User: What chemical problem does this site on a JAB1/MPN/MOV34 metalloenzyme domain-containing protein from Gemmatimonadota pose for a 74-residue minibinder?

The target sequence is MIIDRTVLDEIRRAVETQYPNEGCGLLVGEVGGGVRVAHQLAMTNRRIGDGAKAKRYWIAPEDFRAASHAVAAAGLEIVGVYHSHPDAPACPSSYDREHAWPWYRYLIVSVADGTASDVRAWQLRDDRSGFIEHAVRIEN

The starting binder is MTEIWLTLYYSPSTDRVLVQMFVFTDDEASESQGSIPAEALDEFLENRPDFEREARVVRDGEGRRIEIRPAIRR

Here is the predicted structure of the unmutated complex.
């Protein structure tokens, strides 16, 4: 996965702002010889329940619909999803696996004591049995 | 009114087509995932005559919107 430094810095700031809750958003760009992320769209974590936003994220389907229209109107595509793990490793959980789609890249940002740290990219296996890690290559 | 978006993804390791479905009504929106055997794909697509194997947005005669994204590439 290739990502512009300015976009990655935006993602870090967005998820730090949501700490101690999980921040989330969409990765926007192109698929060619690999996945290139040129933009991000921060999304509202609408996970319901006391304290649930600190442990899980949920992008409402209506918000995804609106984002999908905006991205298509710009001539781009949604290539993945990012979310943060407050005070936890940048590794996918069983919940992440159960809700992932194998086409997307999943960028997970560890937010240690309110500061974004580890950033790792994952893709669900086509049989949904687990994730494959992808290298994150930062440009500019 | 009801809109339905479908995304299809071929799983080579299981020989199944994964199906992601979004349903939008006036009051609610939902997302769910399932699968069908790959051998059922042609019949599934024939029941949707406006579909092609490439990704696009399709609206049926009942106001349902269907988007097909080919996950099967050669």

Advisor: The site mixes a helical face and exposed tryptophans with charged side chains, so a binder must cover nonpolar surface without stranding polar groups. All structures and binding outcomes here are computed predictions rather than measurements.

User: The first round changes binder Trp5 to Thr. The tryptophan, in strand 1, lies against target Arg65, Ser68 and His69. What happens?

Advisor: The modelled interface deteriorates sharply, and no reliable binding arrangement emerges. Threonine is probably too small to replace an indole spanning three helix residues.

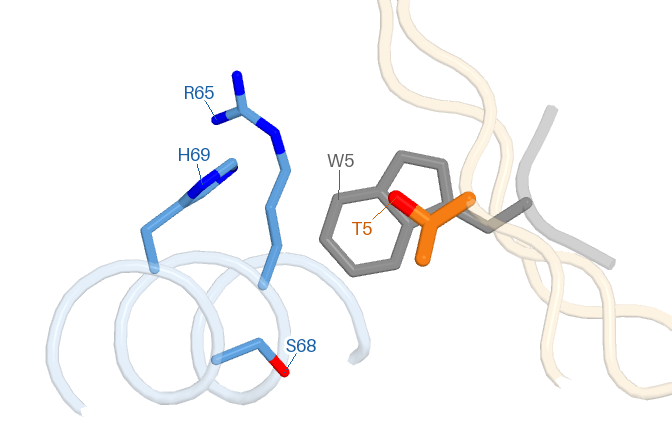
Binder Trp5 to Thr beside target Arg65, Ser68 and His69, with the old side chain gray, the new one orange and target residues blue. Only one of the repeated predictions is pictured each time, with dashes for its possible hydrogen bonds; the text follows the consensus of the predictions, so the two can differ.

User: What about binder Gln33 to Arg, in strand 3? The glutamine touches target Trp101 and hydrogen-bonds to target Arg128.

Advisor: The modelled interface improves, and Arg33 is carried forward. It hydrogen-bonds to the backbone of target Glu98 and His99 and rests against His99 and Trp101. Binder Thr7 and Gln20 gain contact with target Trp103, while binder Thr7, Tyr9 and Leu18 leave Trp101. Reaching those backbone carbonyls apparently outweighs the like charge of nearby target Arg128.

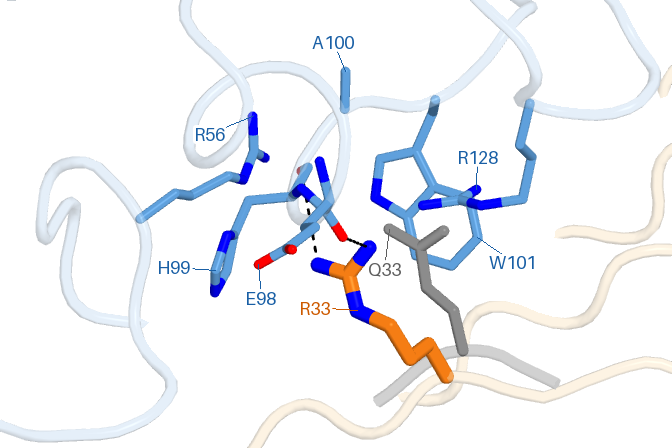
Binder Gln33 to Arg with target Arg56, Glu98, His99, Ala100, Trp101 and Arg128.

User: Binder Val58, in strand 4, only grazes target Glu77. How does Val58 to Glu fare?

Advisor: Compared with the best design so far, the modelled interface deteriorates greatly. Glu58 touches target Trp103 but sits near Glu77, and binder Thr7 and Gln20 lose Trp103. Repulsion between the carboxylates is a likely cause.

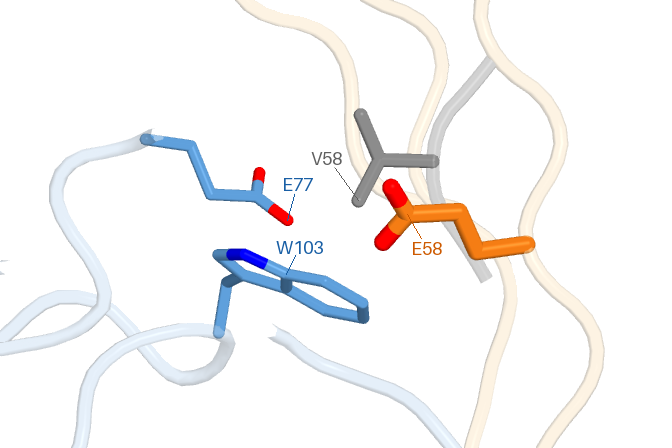
Binder Val58 to Glu with target Glu77 and Trp103.

User: And binder Tyr9 to Leu? This strand 1 tyrosine contacts target Pro102, Trp103 and Asp126.

Advisor: The modelled interface deteriorates. Leu9 keeps Pro102 and Trp103 and adds target Trp101, but both it and binder Pro12 lose Asp126. A long ring with a polar tip seems better suited to bridging the nonpolar patch and the aspartate.

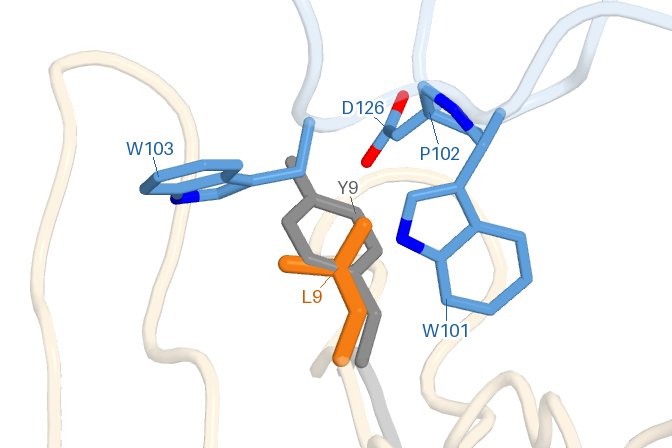
Binder Tyr9 to Leu with target Trp101, Pro102, Trp103 and Asp126.

User: Binder Ser11, also in strand 1, hydrogen-bonds to the backbone and side chain of target Asp126. What does Ser11 to Phe do?

Advisor: It brings a steep deterioration in the modelled interface, leaving the binder's placement uncertain. Phenylalanine lacks the hydroxyl and probably crowds the target loop.

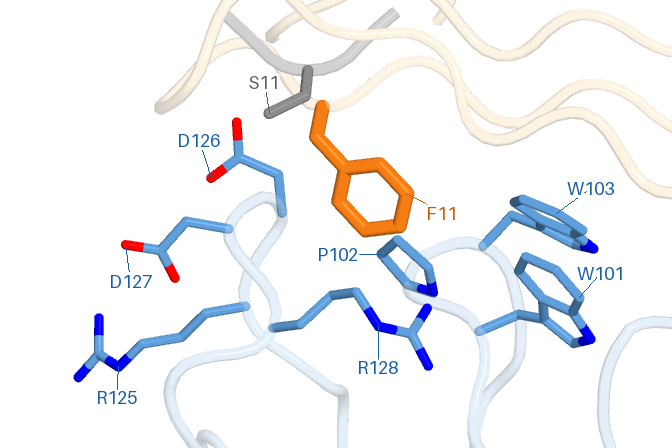
Binder Ser11 to Phe, overlaid on the earlier pose, with target Trp101 through Trp103 and Arg125 through Arg128.

User: Next is binder Gln20 to Ile, in strand 2, where the glutamine meets target Trp101 and Trp103.

Advisor: The modelled interface deteriorates markedly. Ile20 still touches both tryptophans, but binder Arg33 loses Trp101 and binder Pro12 loses target Asp126. The branched side chain may fit the rings differently and displace its neighbours.

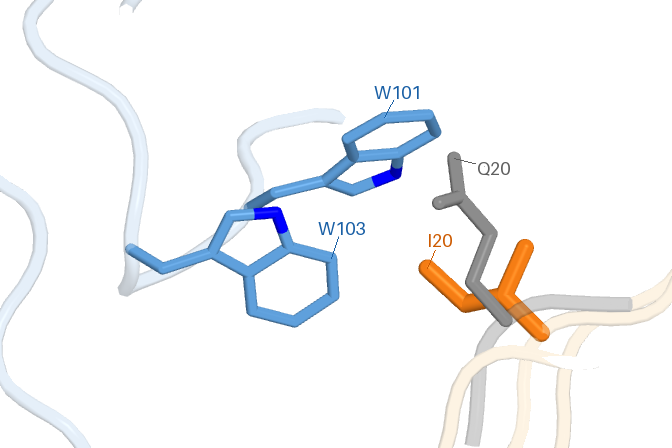
Binder Gln20 to Ile with target Trp101 and Trp103.

User: Binder Glu31, in strand 3, just brushes target Pro61 and Trp101. What follows from Glu31 to Leu?

Advisor: A large deterioration of the modelled interface follows. Leu31 only brushes Pro61, binder Thr7 and Gln20 lose target Trp103, and binder Arg33 loses target His99. The glutamate may help position these neighbours, though its own slight contacts explain little.

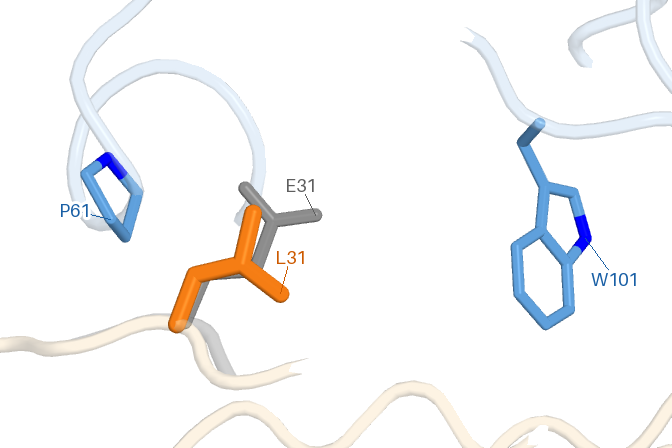
Binder Glu31 to Leu with target Pro61 and Trp101.

User: How about binder Val19 to Met, a strand 2 position at the fringe of target Trp101?

Advisor: The modelled interface is essentially unchanged, and valine stays. Methionine makes the same marginal contact, so this side chain probably contributes little directly.

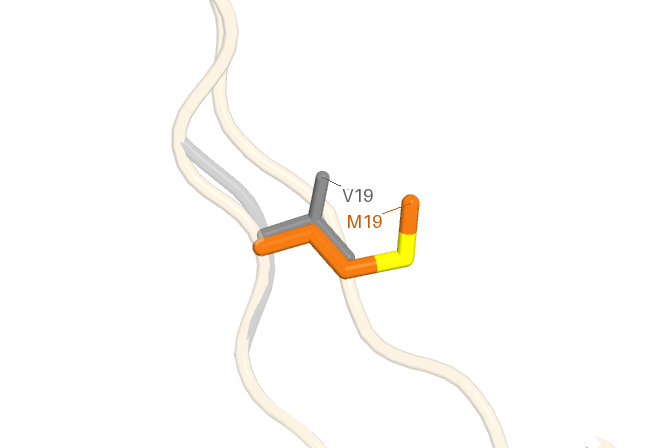
Close-up of binder Val19 to Met, with no target residue near enough to draw.

User: Binder Arg69, in strand 5, makes glancing contact with target Ser68. What about Arg69 to Gly?

Advisor: Here the modelled interface deteriorates severely. Gly69 has no lasting target contact, and the binder's own Arg65 loses a salt bridge to target Glu77. Glycine may loosen the strand, making the effect indirect.

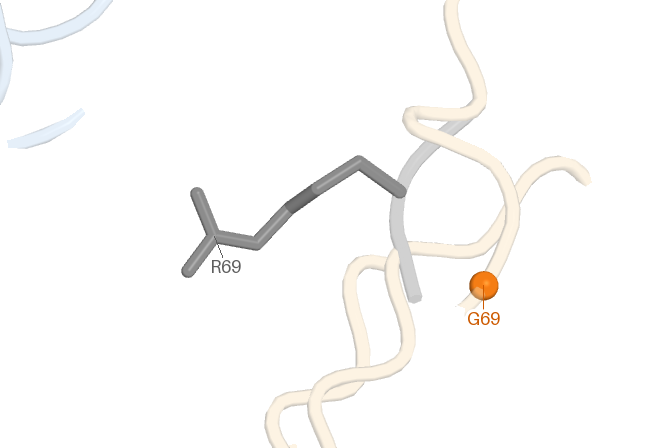
Binder Arg69 to Gly, with the old binder overlaid on the new pose.

User: The next mutation is binder Phe24 to Met. The strand 2 ring sits on target Pro61 and Arg65.

Advisor: The modelled interface deteriorates heavily, with no dependable docking. Flexible methionine probably cannot reproduce the flat surface that phenylalanine offers this helix.

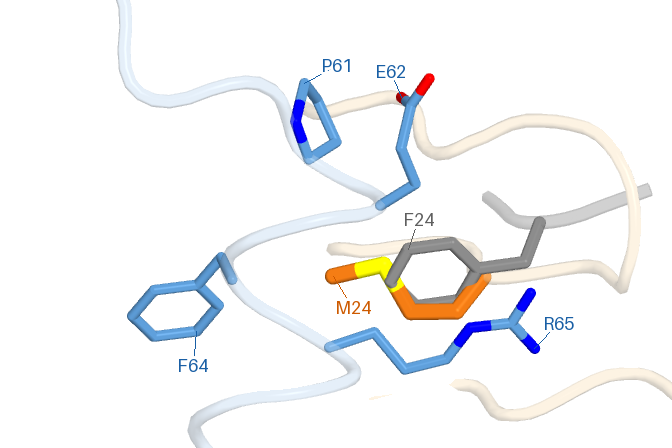
Binder Phe24 to Met, overlaid on the earlier pose, with target Pro61, Glu62, Phe64 and Arg65.

User: What does binder Glu31 to Phe do to that position bordering target Pro61 and Trp101?

Advisor: The deterioration of the modelled interface is large, and no convincing complex is predicted. Since leucine also fares badly, the position may need charge or polarity more than extra nonpolar surface.

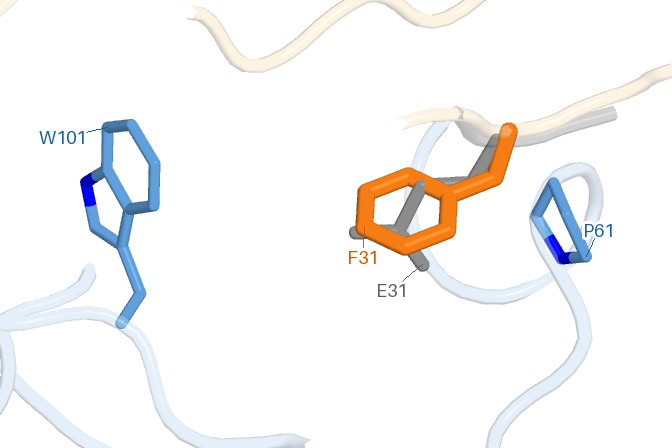
Binder Glu31 to Phe with target Pro61 and Trp101.

User: Binder Arg56, in strand 4, forms a salt bridge with target Glu77. What happens with Arg56 to Ile?

Advisor: The modelled interface improves, so Ile56 joins Arg33 in the best design so far. Isoleucine makes no persistent target contact. However, binder Arg59 gains target Trp103 as binder Arg65 leaves it, and binder Arg64 reaches target Val31. Isoleucine favors strands and may settle this edge of the sheet, where binder Arg59 still supplies a partner for Glu77.

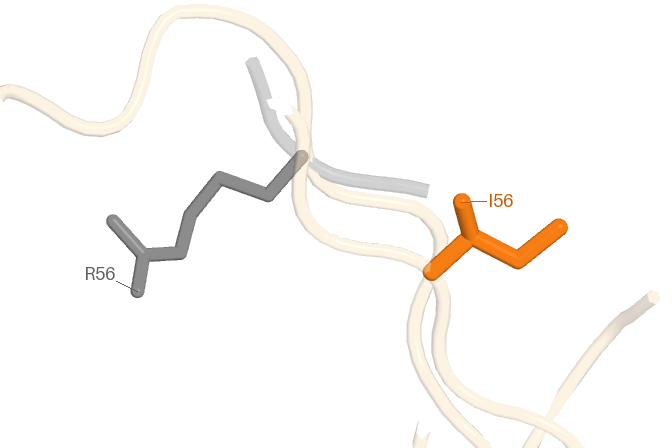
Binder Arg56 to Ile, with the old binder overlaid on the new pose.

User: And binder Glu3 to Arg? This strand 1 glutamate forms a salt bridge with target Arg65.

Advisor: The modelled interface deteriorates drastically, and the binder finds no well-defined position. Reversing the charge presumably turns attraction into repulsion.

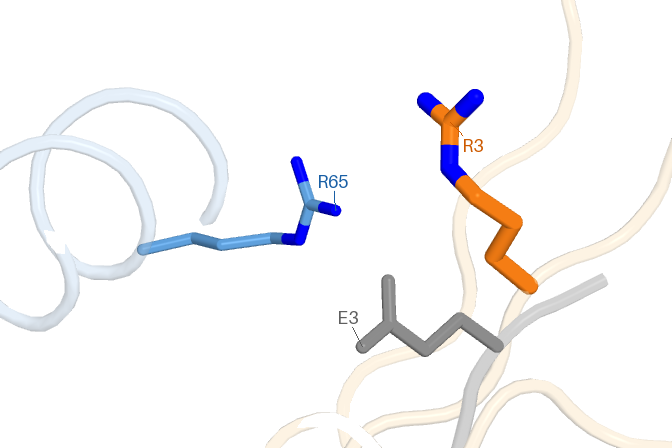
Binder Glu3 to Arg with target Arg65.

User: Binder Asp60 sits in a loop without consistent target contact. How does Asp60 to Pro fare?

Advisor: This mutation makes the modelled interface deteriorate. Pro60 also stays clear of the target, but binder Arg59 loses target Glu77 and Trp103, and binder Arg64 loses target Val31. Proline probably reshapes the loop that presents these arginines.

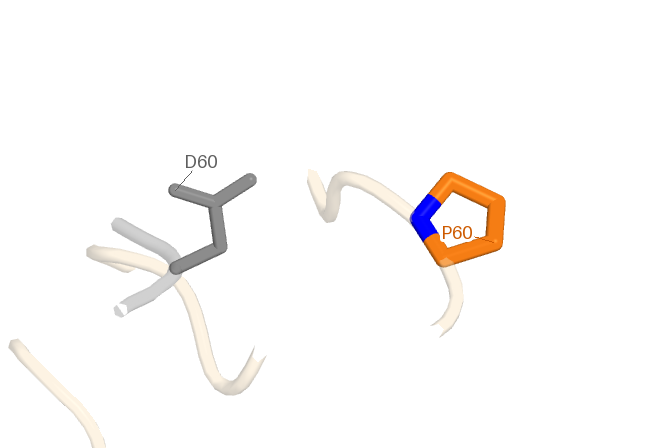
Binder Asp60 to Pro, with the old binder overlaid on the new pose.

User: What about binder Phe22 to Asn, where the strand 2 ring covers target Pro61 and Phe64?

Advisor: The modelled interface deteriorates substantially, and no trustworthy arrangement is found. A small polar amide is likely a poor cover for two nonpolar rings.

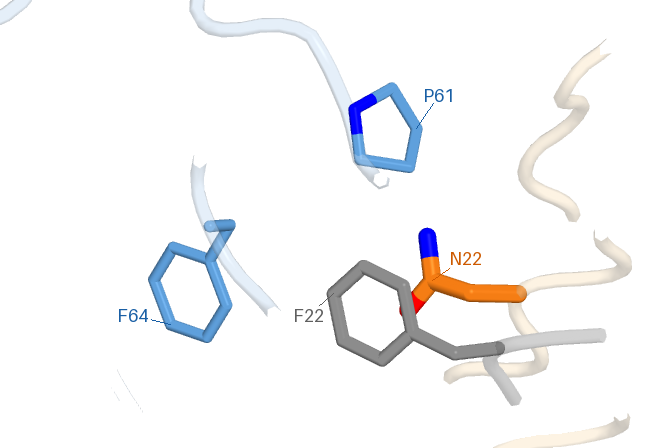
Binder Phe22 to Asn with target Pro61 and Phe64.

User: Binder Leu18, in strand 2, rests on target Pro102. What does Leu18 to Phe do?

Advisor: It causes a major deterioration of the modelled interface, with the binding geometry unresolved. The larger, rigid ring may not fit beside the proline.

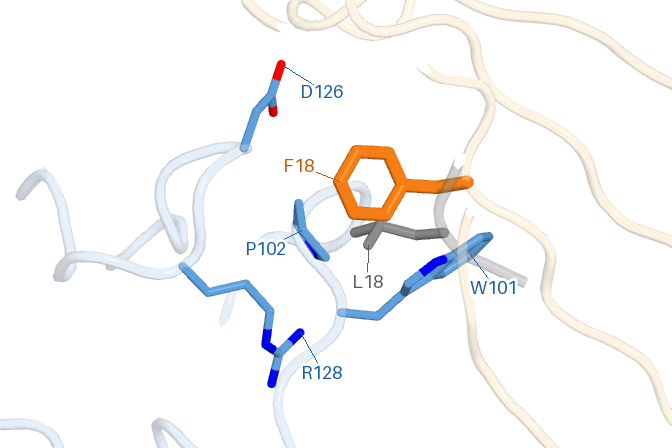
Binder Leu18 to Phe with target Trp101, Pro102, Asp126 and Arg128.

User: Which design comes out best overall?

Advisor: The one carrying Gln33 to Arg and Arg56 to Ile. Its modelled interface is greatly improved over the start and is predicted with confidence.

Its sequence is MTEIWLTLYYSPSTDRVLVQMFVFTDDEASESRGSIPAEALDEFLENRPDFEREAIVVRDGEGRRIEIRPAIRR

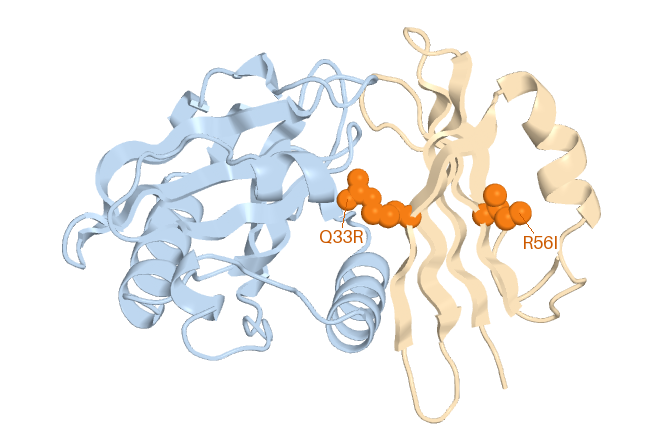
The final complex, with the target pale blue, the binder pale orange and the side chains that differ from the start as orange spheres.

User: What does this target want from a binder?

Advisor: Along the target helix from Pro61 to His69, the predictions favor aromatic rings at binder positions 5, 22 and 24, with binder Glu3 opposite target Arg65. Around target Trp101, Pro102 and Trp103, they favor binder Tyr9, Leu18 and Gln20, plus Arg33 reaching the backbone at target Glu98. Target Asp126 suits a small hydrogen-bonding partner such as binder Ser11. At the periphery, the preference is for binder Ile56 and an undisturbed Arg59 facing target Glu77.

The predictions disfavor shrinking the aromatics, adding bulk at binder positions 11 or 18, and making binder positions 20 or 31 hydrophobic. They also argue against like charges facing target Arg65 or Glu77, and against glycine at binder position 69 or proline at 60, where backbone shape probably supports contacts made by other residues.